# An antibody Fv against ferrous iron transport protein A

The site on this bacterial protein mixes aliphatic side chains with exposed strand backbone and charged residues. A binder must cover the nonpolar surface while accommodating the polar groups beside it, which are costly to strip of water. All structures and outcomes described here are computational predictions, and none has been measured experimentally.

Target sequence: MTQPEITLDQIRSGRTVRVVRIAGGWGIQQRLNQLGIHPADRIEVLRNGILGGPVLIRTHGIDMALGRGMARHVAVTADASKSGKPEADV

Starting Fv: VH: EVKLQESGPSLVKPSQTLSLTCSVTGDTSIAERLSWIRQFPGNRLEYMGFVTKSGRTYYNPSLKSRISITRDTSKNQYYLDLNSVTTEDTAVYYCANGSLNYWGQGTTVTVSS VL: DIELTQSPATLSVTPGNSVSISCRASQSLFQPGVVSPLFWYQQKSHESPRLLIKYVYIRESGIPSRFSGSGSGTDFTLSINSVETEDLAVYFCQQSRQQPYTFGGGTKLEIK

Here is the predicted structure of the unmutated complex.
């Protein structure tokens, strides 16, 4: 039985995650690559409002406000190192 | 907490090189990219460029080949050199992180004969 | 370069009244999938700039709710509802859509 992947739009504020893969066609992958988001990257989620709105992230020392539609294309896994509460992914 | 602090001479003569240091203390992880910005008399702000911890740089074309931004990762210090200065380079010089949400206090540099 | 034009250059207001400051970009700041990287700063006399609003409408932590931002494309607005005397400052917009990053020319807010 395959567990569903968790995407960046689902990660609570204050957590650090790693990018597992980019879901989507060539256009989505090129767009995320242009934004500097690649497999194996660490991403810190600075702010993610439960009611919607953009996901504020930090990667490579740069902040951006990623739209939730784009964030859904970023499959992630919890980072075992501490930068927040890792247990959000039960 | 992070703190950025600029230092260097307050008076530089025309044609000389202006050299400034930015010291980063506290949470140095925010300084993966370190920017220099200057503010002229009359409030106009100009983005000068950045350097990354790996040493990659960007320089505003308005400064052409006069600018150099370097760093020493072991000291968490970043350096601005601006050569061949004129009175038009008189400004307050700031360092800031890559996202420009943490700024130093600024240091005033006057270029005068 | 993306030029940011602020208006007005100077604004006088009685405390308790509201004001708006305009920032117009010479090129659209739109990018699919992200919120436009348009920022607002406050600079009080003899201080460094302080980030107020990031990504058009998101207040920086610790910024009073009387500050808000709006806009899209080329047209952006900083609003200050019920201005207080401590709001005396110069306000700047700034874009990070492309290098070189650029700032607006500033709007000086004076308190009557």
């Amino acid at each position: 039985m395959t567990q569903p992947e968790i995407t960046l739009d689902q990660i609570r504020s204050g957590r650090t995650v790693r990018v597992v893969r980019i879901a989507g066609g060539w256009g989505i992958q090129q767009r995320l690559n242009q934004l500097g988001i690649h497999p194996a990257d660490r991403i810190e989620v600075l702010r993610n409002g439960i009611l919607g709105g953009p996901v504020l992230i930090r990667t490579h020392g740069i902040d951006m406000a990623l739209g939730r539609g784009m964030a859904r294309h970023v499959a992630v896994t919890a980072d075992a190192s501490k930068s927040g509460k890792p247990e959000a992914d039960v | 907490e992070v703190k950025l602090q600029e230092s260097g001479p307050s008076l530089v003569k025309p044609s000389q090189t202006l050299s400034l240091t930015c010291s980063v203390t506290g949470d140095t992880s925010i300084a993966e990219r370190l920017s220099w910005i200057r503010q002229f008399p009359g409030n106009r702000l100009e983005y000068m460029g950045f350097v990354t911890k790996s040493g990659r740089t960007y320089y505003n074309p308005s400064l052409k080949s006069r600018i150099s931004i370097t760093r020493d990762t072991s000291k968490n210090q970043y350096y601005l050199d601006l050569n061949s200065v004129t009175t038009e380079d008189t400004a307050v010089y700031y360092c800031a992180n890559g996202s420009l949400n943490y700024w130093g206090q600024g240091t005033t540099v006057t270029v005068s004969s | 370069d993306i030029e940011l034009t602020q208006s007005p250059a100077t604004l006088s207001v009685t405390p308790g009244n509201s004001v708006s400051i305009s920032c117009r970009a010479s090129q659209s700041l739109f990018q699919p999938g992200v919120v436009s990287p348009l920022f607002w700063y406050q600079q009080k006399s003899h201080e460094s700039p302080r980030l107020l609003i990031k990504y058009v409408y998101i207040r920086e932590s610790g910024i009073p709710s009387r500050f808000s931002g709006s806009g899209s494309g080329t047209d952006f607005t900083l609003s200050i509802n019920s201005v207080e005397t401590e709001d005396l400052a110069v306000y700047f917009c700034q874009q990070s859509r492309q290098q070189p990053y650029t700032f607006g020319g500033g709007t000086k807010l004076e308190i009557k």

Numbering is sequential along each chain. Initially, light-chain CDR-L1 pairs with the backbone of target Ala65 and Gly67, CDR-L2 covers target Pro54, Leu56 and Met64, and the heavy chain meets target Gly61 to Asp63. Each candidate is compared with the parent sequence, meaning the best design up to that point.

## The light-chain loops and heavy-chain CDR-H1

Light-chain G33A/V34T/V35D ranks far worse, and no reliable pose emerges. In the parent sequence, light-chain Gly33 and Val35 form backbone hydrogen bonds with target Gly67 and Ala65. Light-chain Val34 rests on target Leu35, Ala65 and Leu66, and Val35 also covers target Pro54. Placing a hydroxyl and a carboxylate on this nonpolar surface is probably costly, although losing the flexible glycine may also matter.

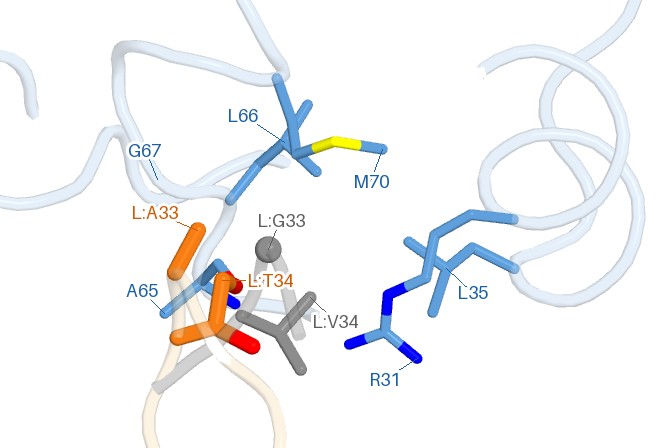
Light-chain V34T and G33A near target Leu35, Ala65, Leu66 and Gly67, with old side chains gray, new ones orange and target residues blue. Throughout, dashed lines are the polar contacts of just the one model drawn; the description keeps to bonds found in a majority of the models.

Heavy-chain R33I with light-chain Q99L leaves the ranking essentially unchanged. Heavy-chain Arg33 lies against target Ile62, whereas isoleucine meets Gly61 instead. Light-chain position 99 makes no persistent contact with either side chain. One small contact seems to replace another, and the parent sequence is retained.

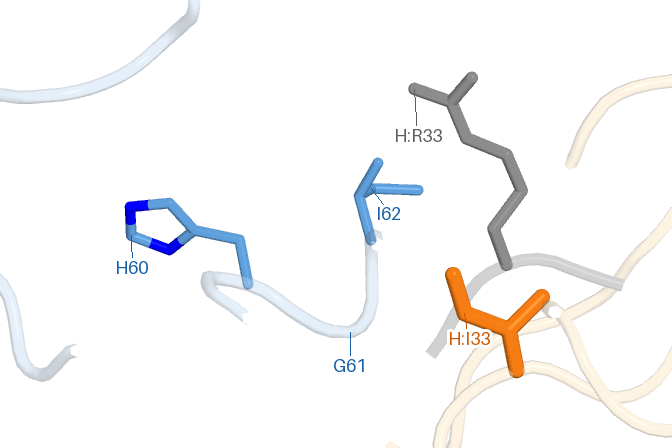
Heavy-chain R33I beside target His60, Gly61 and Ile62.

Light-chain Y57I/I58Q is strongly disfavored by the calculation. The original tyrosine covers target Pro54 and the isoleucine covers target Leu56, but the candidate cannot be placed with confidence. Removing a ring from the proline and bringing an amide to the leucine could each weaken this hydrophobic patch.

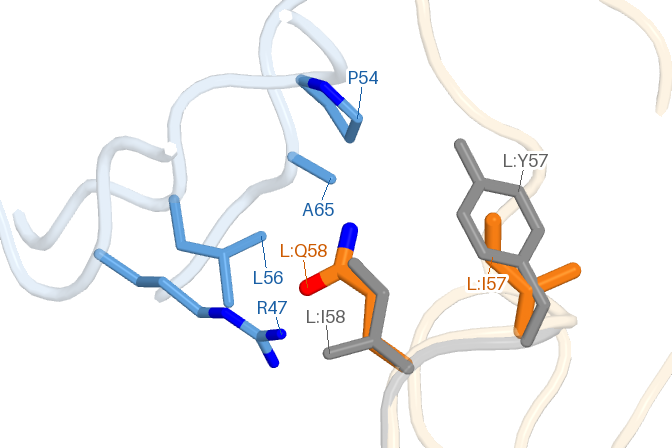
Light-chain I58Q and Y57I, laid onto the earlier pose, with target Arg47, Pro54 and Leu56.

Heavy-chain E32H with light-chain I58L is predicted to improve binding and becomes the parent sequence. Glutamate only rests against target Gly61, whereas histidine also hydrogen-bonds to its backbone and reaches target Arg58. Light-chain Leu58 leaves target Leu56 and grazes Arg47 and Pro54. The pose shifts, and heavy-chain Thr52 and Ser54 gain hydrogen bonds to Asp89 in the target's C-terminal tail. The benefit cannot be assigned to either mutation alone.

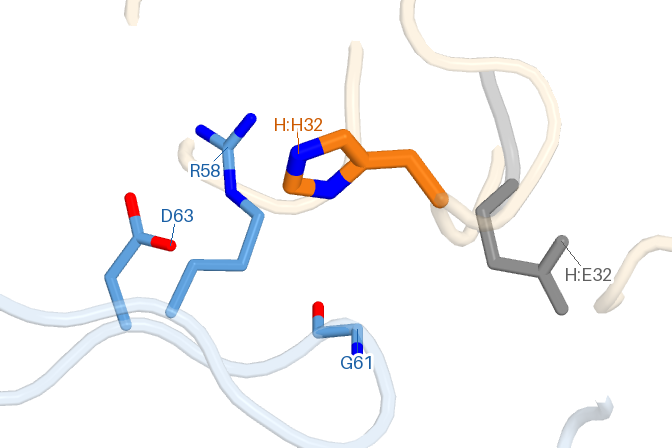
Heavy-chain E32H near target Arg58, Gly61 and Asp63, with the old binder laid onto the new pose.

Heavy-chain S29R with light-chain G33T ranks far worse, leaving no dependable model of the complex. Heavy-chain Ser29 has no stable target contact to lose, but light-chain Gly33 pairs with the backbone of target Gly67. A branched residue may distort that loop, although the added arginine cannot be excluded as a cause.

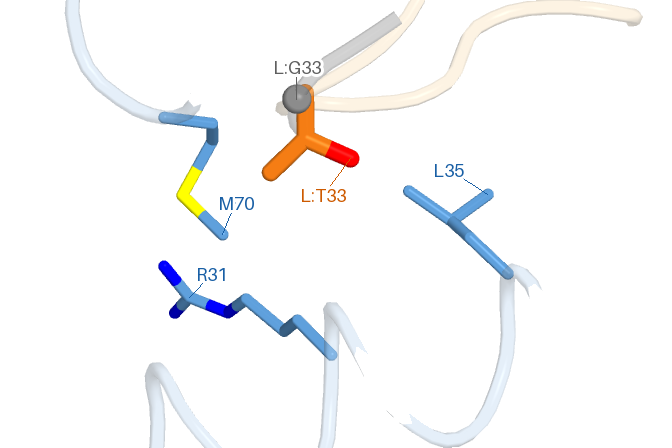
Light-chain G33T near target Arg31, Leu35 and Met70.

## The strand face under CDR-L2

The calculation strongly disfavors light-chain Y55R/R59D, for which the binding mode is unresolved. In the parent sequence, light-chain Tyr55 covers target Leu56, Met64 and Ala65 and hydrogen-bonds to the backbone of Asp63 and Met64. The backbone of light-chain Arg59 bonds to target Arg47. Replacing the ring with a charged group plausibly disrupts the packing, and any possible attraction between the new aspartate and target Arg47 does not rescue the candidate.

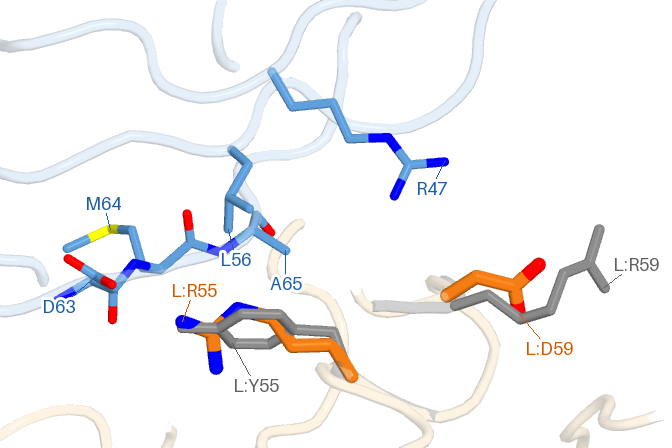
Light-chain Y55R and R59D, laid onto the earlier pose, with target Arg47, Leu56 and Asp63 to Ala65.

Light-chain Y55F ranks better and is carried forward. Phenylalanine gives up the tyrosine's hydrogen bonds but still covers target Leu56, Met64 and Ala65, and now lies against Asp63 too. Heavy-chain Ser99 also comes to rest on target Asp63, while heavy-chain His32 loses its Arg58 contact and its bond to the Gly61 backbone. This single mutation suggests that the hydroxyl does not repay the cost of its burial, even when it finds partners.

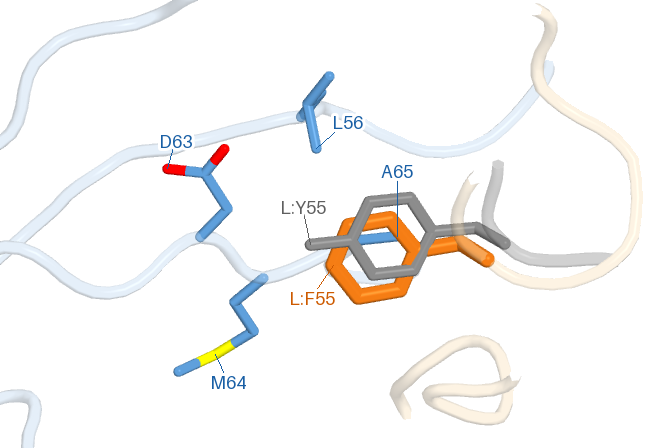
Light-chain Y55F against target Leu56, Asp63, Met64 and Ala65.

Heavy-chain R33W/T52N with light-chain F55Y is predicted to impair binding severely. Tryptophan meets target Gly61 but lacks the arginine's contact with Ile62 and its bond to the Val90 backbone. Heavy-chain Asn52 and Ser54 no longer hold target Asp89. Light-chain Tyr55 and heavy-chain Ser99 both lose their packing against target Asp63. Light-chain Leu58 regains target Leu56, which apparently cannot offset these scattered losses.

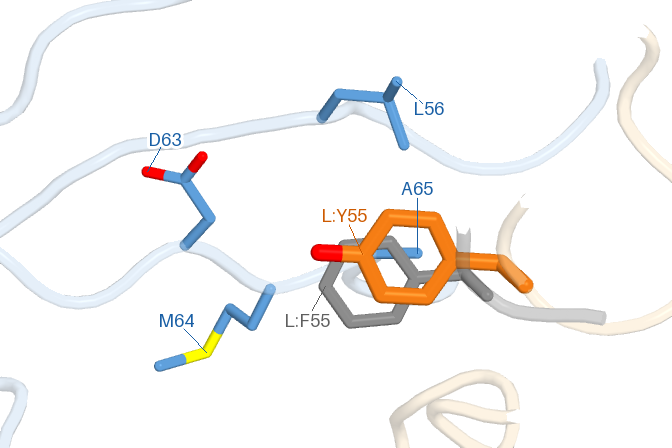
Light-chain F55Y with target Leu56, Asp63, Met64 and Ala65.

Heavy-chain T52K with light-chain V34I/F55W also ranks far worse. Lysine touches target Asp89 without the threonine's hydrogen bond. Light-chain Ile34 keeps target Leu35 but loses Met64 and Leu66, and tryptophan covers the same residues as phenylalanine. Heavy-chain Arg33, Ser54 and Ser99 lose contacts with target Ile62, Asp89 and Asp63, respectively. The bulkier side chains may prevent close seating, though their effects are not separated.

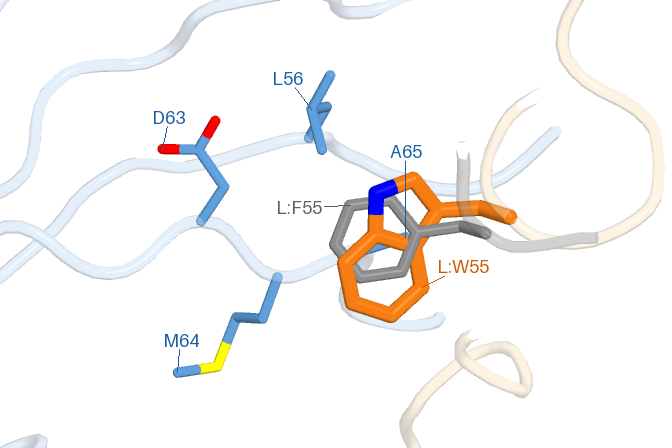
Light-chain F55W over target Leu56, Asp63, Met64 and Ala65.

## The His60 loop, Asp63 and the target's tail

Heavy-chain S99I with light-chain Y57I is heavily disfavored. Heavy-chain Ile99 still touches target Asp63 but cannot replace the serine's hydrogen bond, and heavy-chain Arg33 leaves target Ile62. Light-chain Ile57 stays on target Pro54, joined by Leu58. A hydrocarbon against the carboxylate is a likely liability, although the missing tyrosine ring may contribute.

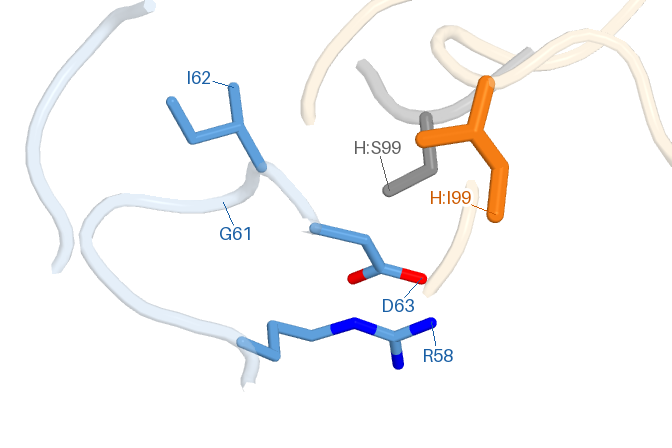
Heavy-chain S99I near target Arg58, Gly61, Ile62 and Asp63.

Heavy-chain T52R alone ranks about level with the parent sequence and is not adopted. Arginine lies against target Asp89 but loses the threonine's hydrogen bond. Nearby opposite charges therefore do not guarantee a gain, perhaps because a terminal segment is mobile and well solvated.

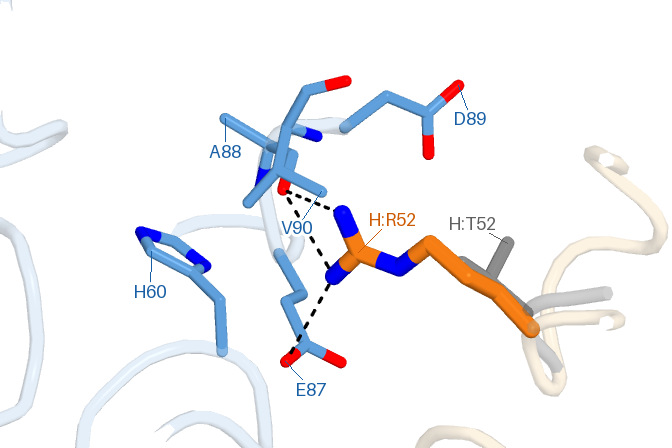
Heavy-chain T52R with target His60 and Glu87 to Val90.

Heavy-chain I30L/H32E/T52R is favored by the calculation and becomes the parent sequence. Here heavy-chain Arg52 packs against and hydrogen-bonds to target His60, and Arg33 gains a bond to the His60 backbone. The bonds to target Asp89 disappear. Heavy-chain Leu30 and the restored Glu32 only skim target Arg58 and His60/Gly61, respectively, and light-chain Lys54 approaches the like-charged target Arg47. Because T52R alone is neutral, the gain seems to depend on the CDR-H1 mutations, which may let both arginines settle on the His60 loop.

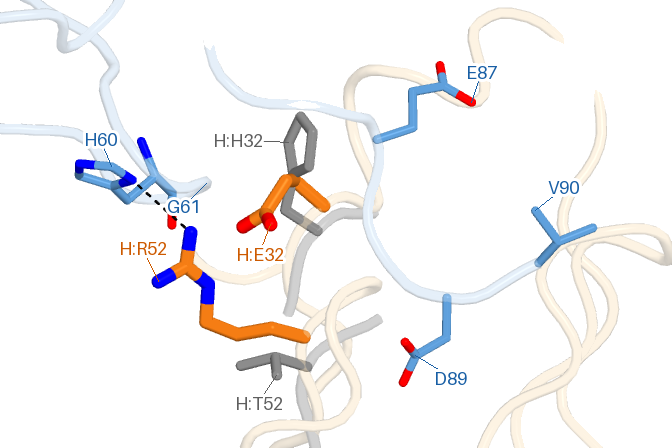
Heavy-chain H32E and T52R near target His60, Gly61, Glu87 and Asp89.

Predicted binding is greatly impaired by heavy-chain R52K/S54R/S99I. Lysine bonds to the target His60 backbone and forms a salt bridge with Asp89. Heavy-chain position 54, previously free, bonds to the target Glu87 backbone, and heavy-chain Arg56 reaches Asp89. Heavy-chain Ile99, however, forfeits the serine's bonds to both the side chain and backbone of target Asp63. Extra contacts with the tail appear to be poor compensation.

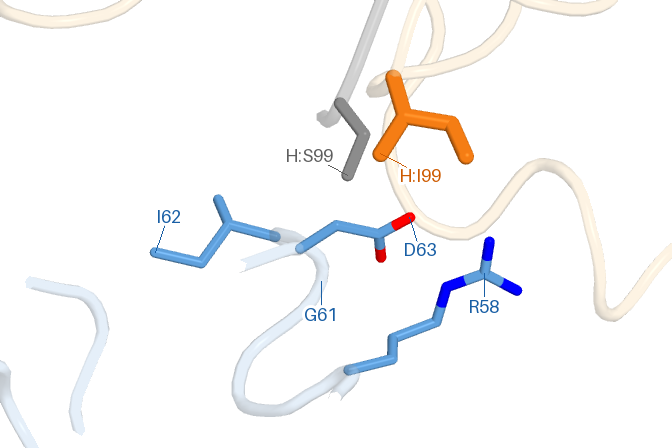
Heavy-chain S99I beside target Arg58, Gly61, Ile62 and Asp63.

## Where the two chains meet the target

Heavy-chain R33I with light-chain F55Y ranks worse. Isoleucine keeps target Gly61 but loses Ile62 and the His60 backbone bond, while heavy-chain Arg52 gains a bond to that backbone. Tyrosine withdraws from target Asp63, and heavy-chain Ser99 loses its backbone bond there. R33I is tolerated in the starting design, so the decline may reflect the returning hydroxyl, the arginine's expanded role, or both.

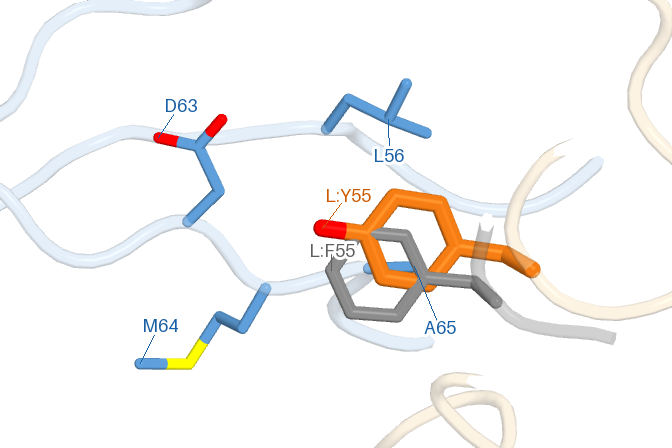
Light-chain F55Y near target Leu56, Asp63, Met64 and Ala65.

Heavy-chain E32T with light-chain F55Y is strongly disfavored. Threonine brushes target Glu87 in place of His60 and Gly61, and heavy-chain Arg33 loses His60 and Ile62. Tyrosine bonds to the target Asp63 backbone, while heavy-chain Ser99 loses its bond to that backbone and gains one to target Arg58. The hydroxyl may compete with the serine, and position 32 may help orient the neighboring arginine.

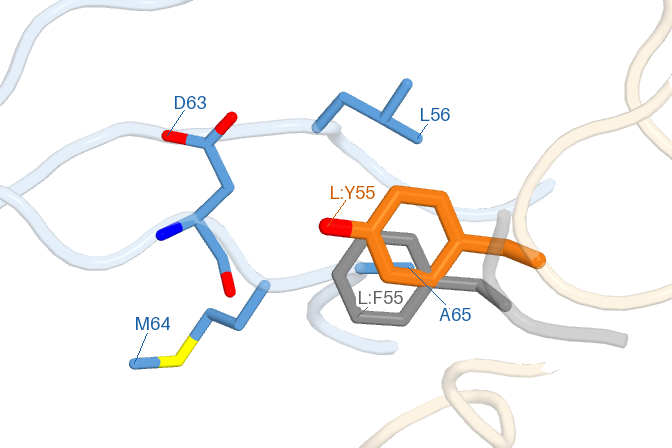
Light-chain F55Y alongside target Leu56, Asp63, Met64 and Ala65.

Heavy-chain R33H with light-chain P32Q is predicted to impair binding. Glutamine keeps the proline's contact with target Arg31 and adds a hydrogen bond. The shorter heavy-chain His33 reaches only target Gly61, losing His60 and Ile62. Heavy-chain Ser99 gains a bond to target Arg58 but loses its packing and backbone bond at Asp63. These losses, and possibly a less rigid CDR-L1, seem to outweigh the new bonds.

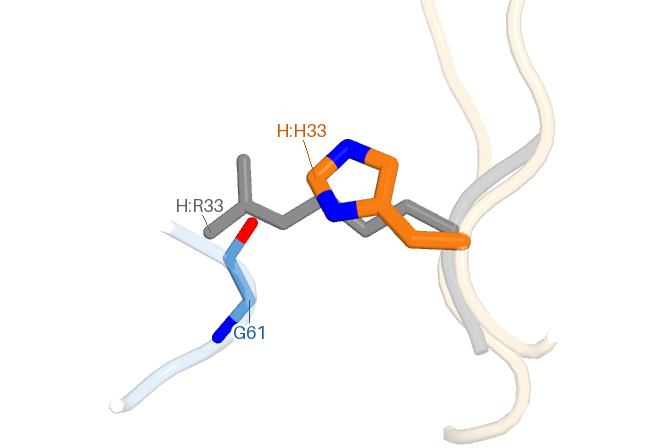
Heavy-chain R33H beside target Gly61, with the old binder laid onto the new pose.

Heavy-chain S99Q with light-chain L58Y/Y101M ranks far worse despite several new contacts. Glutamine still bonds to target Asp63, but its backbone partner becomes Gly61. Light-chain Tyr58 covers target Arg47, Pro54 and Leu56, while Met101 loses the tyrosine's faint contact with target Ile62. Heavy-chain Arg52 gains contacts with target His60, Glu87 and Ala88, but Arg33 loses His60 and Ile62. The longer glutamine may displace Arg33, though the contacts do not fully explain so large a decline.

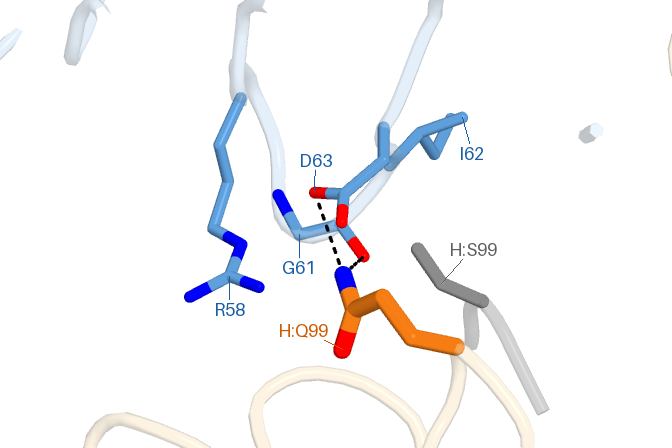
Heavy-chain S99Q with target Arg58, Gly61, Ile62 and Asp63.

## The resulting interface

The best design carries heavy-chain I30L/T52R and light-chain Y55F/I58L, with heavy-chain position 32 back at glutamate. It ranks far better than the starting Fv, and its interface is predicted with confidence.

Final Fv: VH: EVKLQESGPSLVKPSQTLSLTCSVTGDTSLAERLSWIRQFPGNRLEYMGFVRKSGRTYYNPSLKSRISITRDTSKNQYYLDLNSVTTEDTAVYYCANGSLNYWGQGTTVTVSS VL: DIELTQSPATLSVTPGNSVSISCRASQSLFQPGVVSPLFWYQQKSHESPRLLIKFVYLRESGIPSRFSGSGSGTDFTLSINSVETEDLAVYFCQQSRQQPYTFGGGTKLEIK

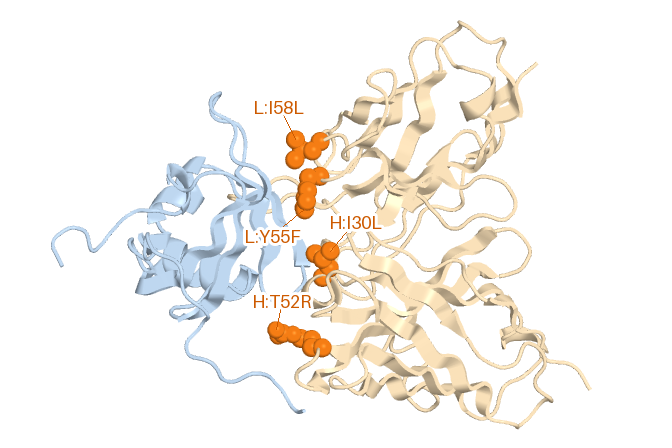
The final complex, with the target pale blue, the binder pale orange and side chains that differ from the start as orange spheres.

On the light chain, the predictions favor phenylalanine at position 55 over target Leu56 and Asp63 to Ala65, the only gain traced to a single mutation. They also favor keeping Gly33 and Val35 paired with the target Gly67 and Ala65 backbone, and the compact, nonpolar Val34 on target Leu35 and Leu66. Light-chain Pro32, Lys54 and the Arg59 backbone complete this side at target Arg31, Leu56 and Arg47.

On the heavy chain, they favor a small hydrogen-bonding residue, Ser99, at target Asp63. Long polar side chains suit the target's His60 loop, as Arg33 and Arg52 do when accompanied by Leu30 and Glu32.

The calculation disfavors a hydroxyl on the ring at light-chain position 55. Mostly from combined mutations, it also argues against polar or charged groups on the aliphatic patch, replacing light-chain Gly33 or Tyr57, enlarging heavy-chain Ser99, and gaining contacts with the target's tail at the expense of those from His60 to Asp63.